Scientist: Which surface of the target does this nanobody cover? The target is a CoA-binding protein, possibly just one domain of it.

Target sequence: MIMKFISTADSHLSSKNIAVAGVSKDLAKFGGKVFKNLKKRGYNVYPVNPKIEIFEGQKCFANIKDLPEDVELLVCVTPPSITEKLVKEAVDKGIKQIWLQPGAESQRAIELCEENEVSVLFNTCIMMNF

Starting nanobody: QVQLQESGGGLVQAGESLRLSCAASGGISSIKVMGWFRQAPGKEREFVASITARGYANYAMDFVKGRFTISRDNSKNTLYLQMNSLKPEDTAVYYCAAARNYLGLNRPEGWDYWGQGTQVTVSS

Co-folded model of the target and the binder:
Amino acid sequence: MIMKFISTADSHLSSKNIAVAGVSKDLAKFGGKVFKNLKKRGYNVYPVNPKIEIFEGQKCFANIKDLPEDVELLVCVTPPSITEKLVKEAVDKGIKQIWLQPGAESQRAIELCEENEVSVLFNTCIMMNF
Amino acid sequence: QVQLQESGGGLVQAGESLRLSCAASGGISSIKVMGWFRQAPGKEREFVASITARGYANYAMDFVKGRFTISRDNSKNTLYLQMNSLKPEDTAVYYCAAARNYLGLNRPEGWDYWGQGTQVTVSS
Repeated sequence: MIMKFISTADSHLSSKNIAVAGVSKDLAKFGGKVFKNLKKRGYNVYPVNPKIEIFEGQKCFANIKDLPEDVELLVCVTPPSITEKLVKEAVDKGIKQIWLQPGAESQRAIELCEENEVSVLFNTCIMMNF
Repeated sequence: QVQLQESGGGLVQAGESLRLSCAASGGISSIKVMGWFRQAPGKEREFVASITARGYANYAMDFVKGRFTISRDNSKNTLYLQMNSLKPEDTAVYYCAAARNYLGLNRPEGWDYWGQGTQVTVSS
């Protein structure tokens, strides 16, 4: 009996420090909604968008490299080509949990996660997994 | 060419458990993701759960989370679905599926290979 596989969502959501890439000042878009949902739930959330300096009153990071070392989960709410670049950066930084929101999935990004033993979740919305 | 054969379906009472199995054979080296769908009478085939070769599992929303567990044994090329706390609304034909890619897997059209299905009936 192989019992080494557990619910991937449960593992990701046990994180404390989460980065959300693809936050937007347009509050109708999902990046901002995901960010606010996670903050409301008590997570420590770091916004990432190279075009934004301040998001919701806090520093917005331009890239993955500059994120604090305590980030455990990266949530991507970005177009697939951007997601692929962010995932490469996250793997290089040593982030081991990556959640690709619906619409953010890239075949190559998921392959990279599988190749580097990064726990990747896709085809599901983080806000619906609580 | 990949063949998928489900087993383990049957009639159970509400609150009981059932474990489905799906044996994969043929050109299975190309398979990236395996999963389960179900189809109740008069309804569309709906996603239940999927798992990658590395064991990263994804579940349909609230109605299966916490009650169903997907797993796979790569040495036996067998997929499992452990279904606990079964309810009459879980009554459906359950289908094993396999995909050569990762995209579009929340919909049946994203999957390349299908089993014949196994009936699960949950009586009240």

Colleague: It covers an acidic helix bearing the target's Glu111 and Glu114, the neighbouring strand and loop from Ser119 to Thr124, and a stretch near the N-terminus around Ser7. Numbering is sequential along each chain, with no antibody scheme. The structures and binding effects here, however plausible, are computed rather than measured.

Scientist: Take the starting nanobody as the reference, the best design so far. What does the mutation N58S do?

Colleague: The binder's Asn58, in CDR2, rests against the target's Leu121 and Thr124 and hydrogen-bonds to the backbone of Phe122. With serine, the modelled interaction gets weaker. No reliable binding arrangement emerges, perhaps because serine is too short to fill that space.

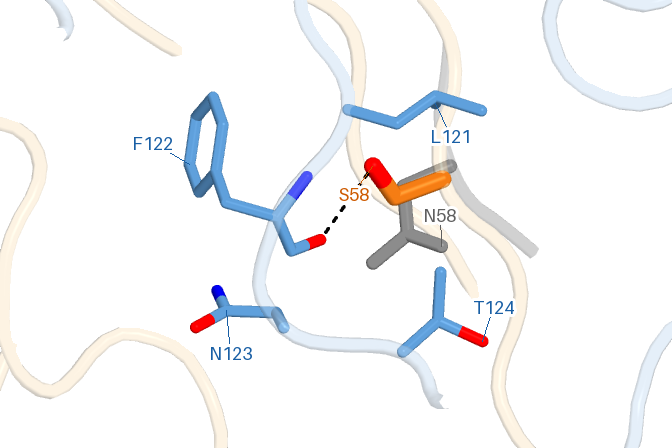
N58S beside the target's Leu121, Phe122 and Thr124, with the old side chain gray, the new one orange and target residues blue. Only one of the repeated predictions is pictured each time, with dashes for its possible hydrogen bonds; the text counts only contacts that most of the models share.

Scientist: What about T52N, also in CDR2?

Colleague: Thr52 hydrogen-bonds to the target's Glu114 and lies against both it and Phe122. The modelled interaction becomes much weaker, and the binder's placement is uncertain. Asparagine can donate hydrogen bonds too, but probably lacks the compact, branched shape that fits here.

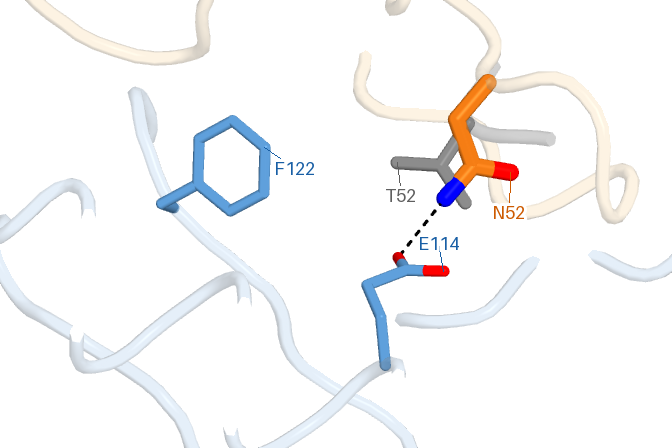
T52N with the target's Glu114 and Phe122.

Scientist: And E109D, in CDR3?

Colleague: The binder's Glu109 has no lasting contact with the target. The modelled interaction is essentially unchanged, so the reference stays. Aspartate keeps the charge and makes no steady contact either. Elsewhere, framework Thr69 comes against the target's Phe5, without evident benefit.

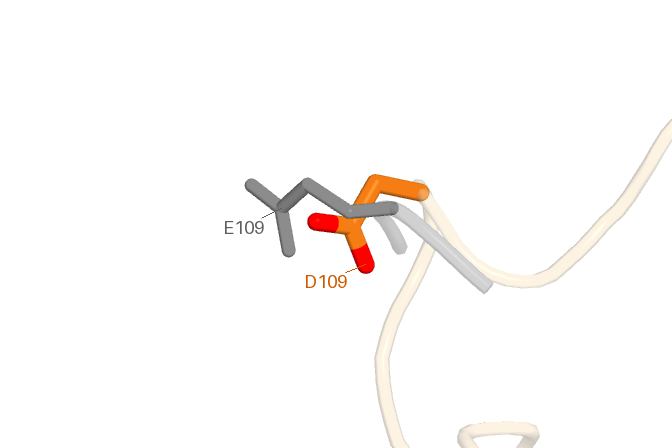
E109D, with no target residue near enough to draw.

Scientist: How does I51K fare?

Colleague: Ile51, in CDR2, leans on the target's Phe5. This variant has a far weaker modelled interaction and no dependable docking position. A charged lysine probably suits this hydrophobic spot poorly, and it may disturb the nanobody's own packing.

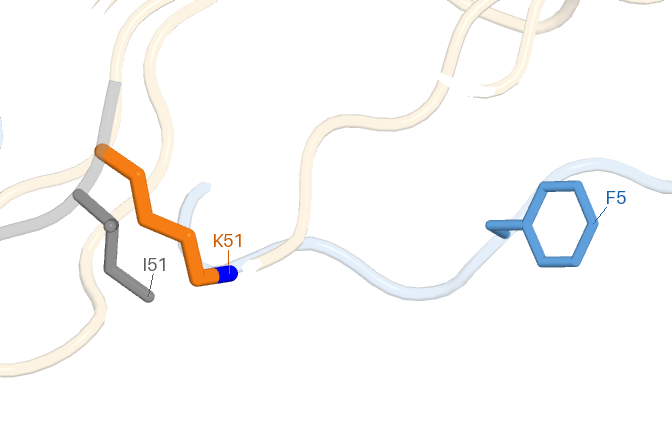
I51K next to the target's Phe5.

Scientist: What happens with L103S?

Colleague: Leu103, in CDR3, sits against the target's Glu105 and Gln107. The modelled interaction weakens sharply, leaving the complex ill-defined. Those target residues are polar, but their side chains have carbon stretches that leucine can cover and a small serine probably cannot.

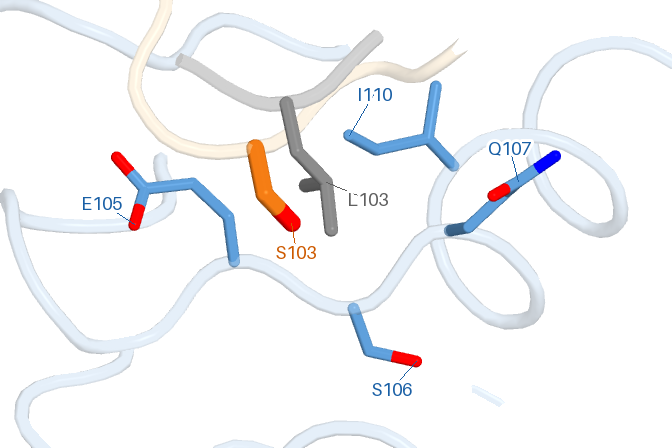
L103S near the target's Glu105 and Gln107.

Scientist: And N101H, in the same loop?

Colleague: Asn101 only grazes the target's Gln107. Here the modelled interaction gets stronger, and this variant becomes the reference. Histidine makes the same marginal contact, so the contacts don't explain the gain.

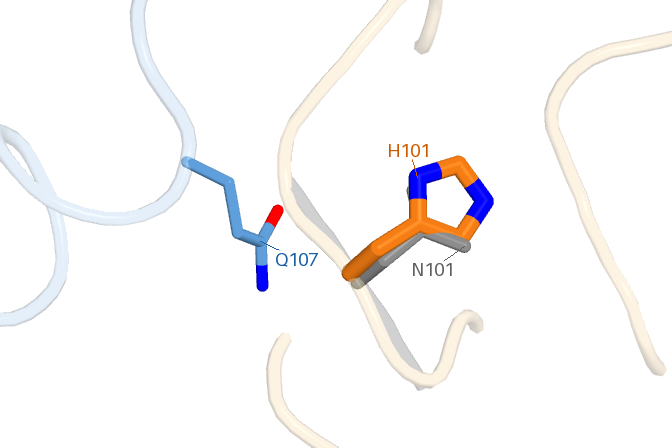
N101H beside the target's Gln107.

Scientist: With His101 in place, what does T52I do?

Colleague: Thr52 still has its hydrogen bond to the target's Glu114 and its contact with Phe122. The mutation makes the modelled interaction weaker. Ile52 touches only Phe122, and the binder shifts: its Arg54 loses a backbone hydrogen bond to Glu114 and close packing with Glu117, while its Tyr56 leaves Val118. Isoleucine keeps the branching but has no hydroxyl, which probably helps anchor the loop.

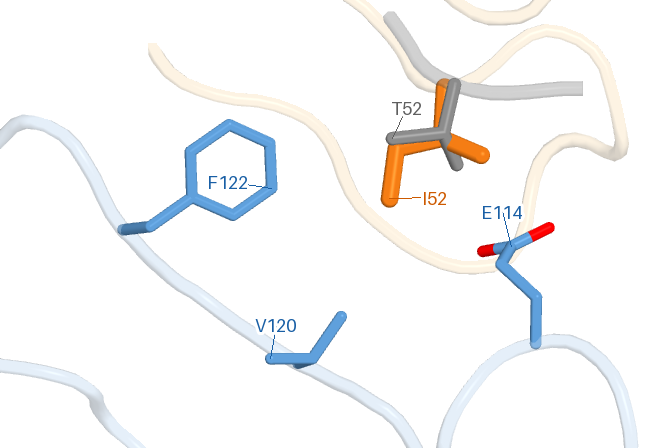
T52I with the target's Glu114, Val120 and Phe122.

Scientist: What about R54D?

Colleague: Arg54, in CDR2, forms a salt bridge with the target's Glu117 and hydrogen-bonds with Glu114. The modelled interaction is much weaker with aspartate, and no trustworthy arrangement appears. Putting a negative charge among glutamates likely turns attraction into repulsion.

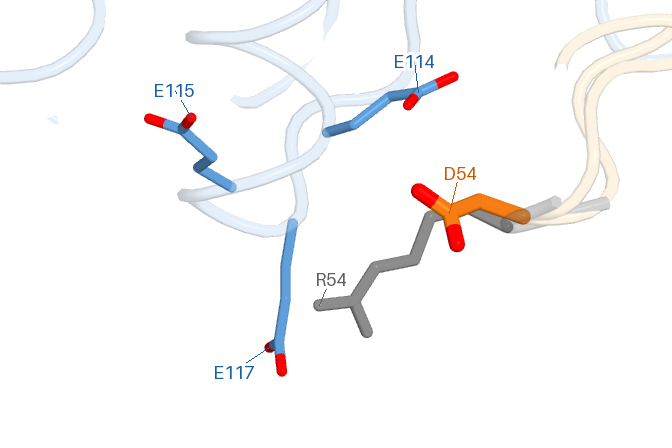
R54D facing the target's Glu114, Glu115 and Glu117.

Scientist: How about Y56P?

Colleague: Tyr56, in CDR2, lies across the target's Glu114, Val118 and Ser119. Proline gives a stronger modelled interaction and is carried forward. It touches only Ser119, and the binder's Arg54 loses its close packing with Glu117, so contacts alone don't account for the result. Proline restricts the backbone and may hold the loop in a suitable shape.

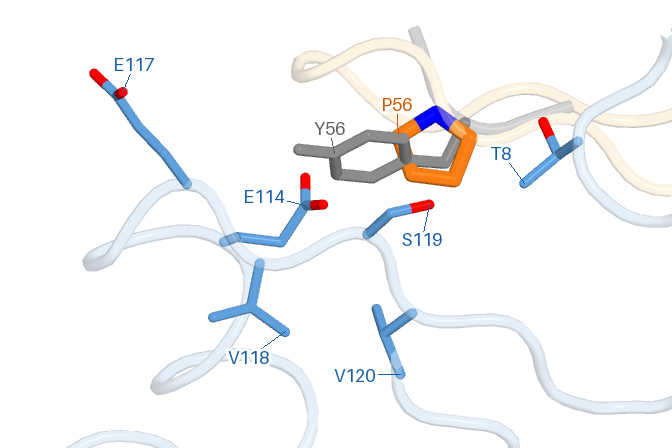
Y56P near the target's Glu114, Val118 and Ser119.

Scientist: On that reference, what does Y59E do?

Colleague: Tyr59, in CDR2, rests on the target's Ser7. The modelled interaction gets far weaker, with no clear placement for the binder. Glutamate removes a broad aromatic surface and brings another negative charge to an acidic target, and either could contribute.

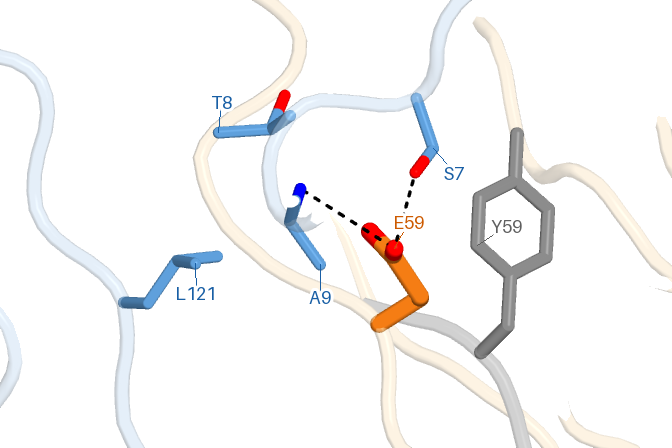
Y59E with the target's Ser7, Thr8, Ala9 and Leu121.

Scientist: And T52S?

Colleague: Thr52 again bonds to the target's Glu114 and touches Phe122. Serine leaves the modelled interaction much weaker and the docking unresolved, although it keeps a hydroxyl. Taken with asparagine and isoleucine, this suggests that the position needs threonine's hydroxyl and methyl group together.

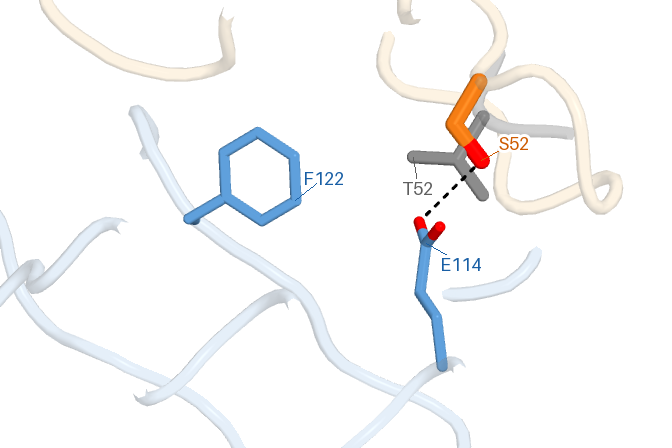
T52S beside the target's Glu114 and Phe122.

Scientist: What comes of A57T?

Colleague: Ala57, in CDR2, hydrogen-bonds through its backbone to the target's Thr8. The modelled interaction strengthens, so Thr57 joins the reference. The backbone bond stays, and the new hydroxyl bonds to both the backbone and the side chain of Thr8. It probably helps by reaching polar partners that alanine's methyl cannot use.

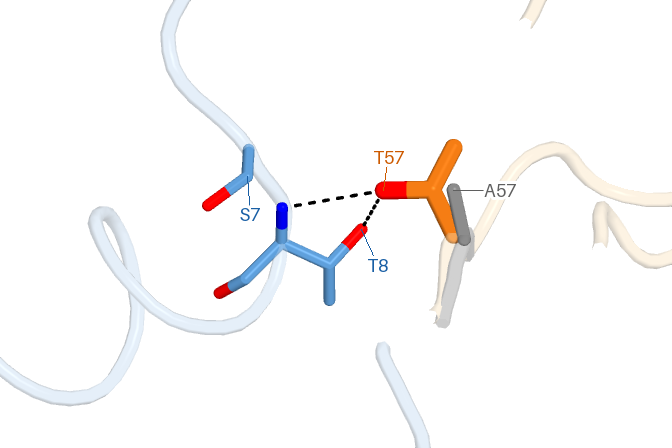
A57T with the target's Ser7 and Thr8.

Scientist: How does Y59L compare with that?

Colleague: Tyr59 is still against the target's Ser7. With leucine, the modelled interaction weakens greatly. The binder shifts, and Leu59 meets Thr124 instead. The binder's Thr57 gains hydrogen bonds to Glu114 and Val120 but loses its backbone bond to Thr8, which now pairs with the binder's Asn58. Arg54 loses its salt bridge and a backbone bond to Glu114. Since leucine and glutamate both fare badly, tyrosine's ring or hydroxyl probably helps position the binder.

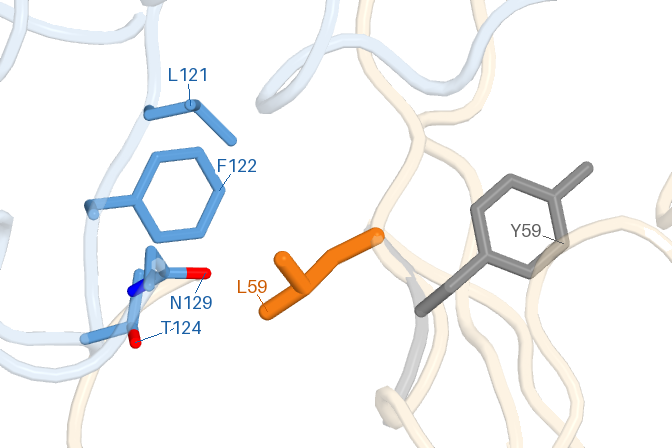
Y59L near the target's Leu121, Phe122, Thr124 and Asn129, with the old binder laid onto the new pose.

Scientist: What about L103F?

Colleague: In the current reference, Leu103 touches just the target's Glu105. The modelled interaction turns far weaker, and the binder finds no convincing position. Phenylalanine is hydrophobic too, but its rigid ring may not fit. Alongside the serine result, that points to a need for leucine's size and shape.

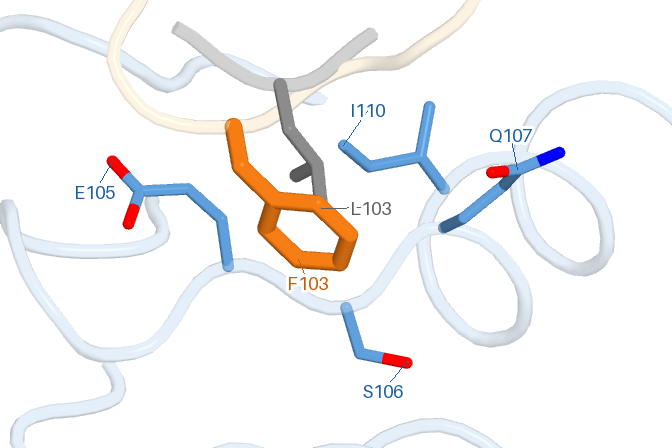
L103F near the target's Glu105 and Gln107.

Scientist: And N58M?

Colleague: Asn58 now contacts only the target's Thr124. Methionine makes the modelled interaction weaker. It lies against Leu121 and Phe122 instead, but that hydrophobic contact apparently doesn't make up for losing the compact, polar amide.

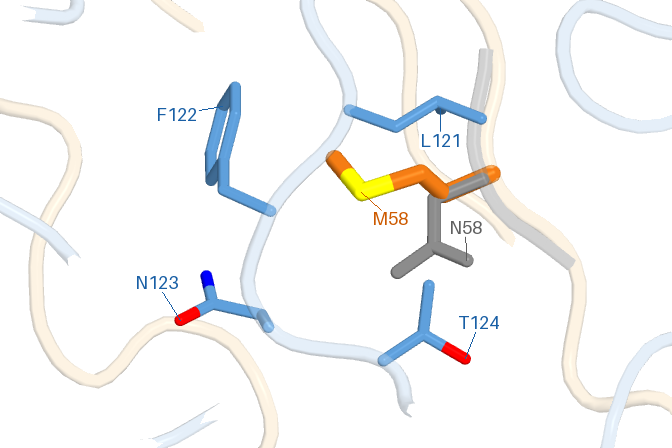
N58M with the target's Leu121, Phe122 and Thr124.

Scientist: What does N58H do?

Colleague: It replaces the same Asn58 beside the target's Thr124, and the modelled interaction gets much weaker. His58 touches Leu121 and Phe122 and hydrogen-bonds to the Phe122 backbone. Meanwhile the binder's Thr52 no longer sits snugly against Glu114, and its Arg54 loses the salt bridge with Glu117. The ring seems to make local contacts at the expense of the rest of CDR2.

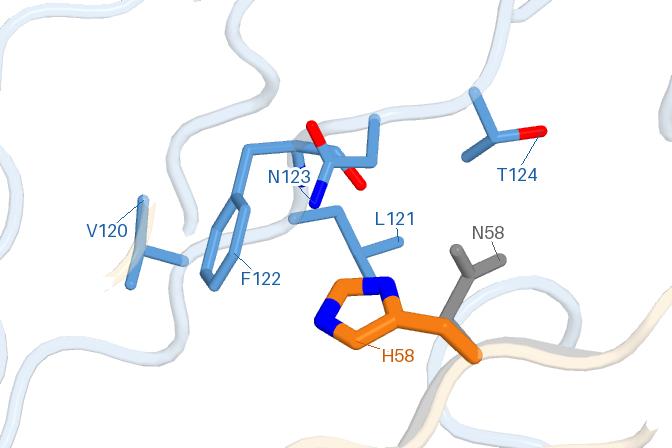
N58H with the target's Leu121, Phe122 and Thr124.

Scientist: Which design comes out best overall?

Colleague: The one carrying Y56P, A57T and N101H. Its modelled interaction is far stronger than the starting nanobody's, though the predicted interface is only moderately certain.

Final sequence: QVQLQESGGGLVQAGESLRLSCAASGGISSIKVMGWFRQAPGKEREFVASITARGPTNYAMDFVKGRFTISRDNSKNTLYLQMNSLKPEDTAVYYCAAARHYLGLNRPEGWDYWGQGTQVTVSS

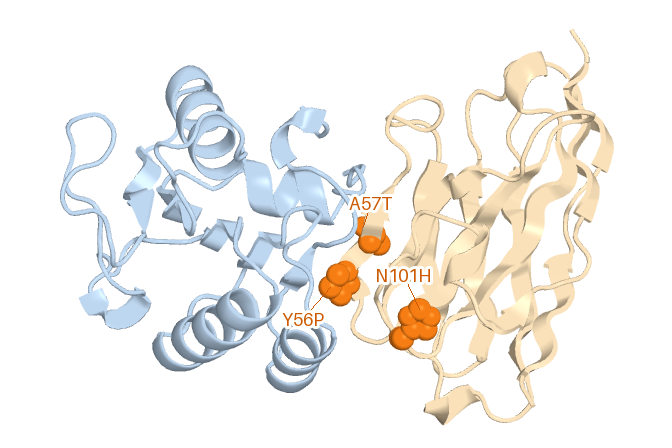
The whole final complex, with the target pale blue, the binder pale orange and the changed side chains as orange spheres.

Scientist: So what does this target want from a binder?

Colleague: The predictions favor a CDR2 with threonine at 52 against the target's Glu114 and Phe122, a positive arginine at 54 for Glu117, and threonine at 57 bonding to Thr8. They also prefer proline at 56, asparagine at 58 and tyrosine at 59.

In CDR3, they favor leucine at 103 and, for unclear reasons, histidine at 101. The binder's Tyr102 spans the target's helix from Gln107 to Glu114, and its framework Met61 meets Met128 and Asn129, but neither is varied here.

The modelled results argue against acidic residues at binder positions 54 and 59, lysine at 51, and changes of size or shape at 52, 58 and 103, even seemingly conservative ones. New contacts are worth little in these predictions if they cost CDR2 its hold on the target's Glu114 and Glu117.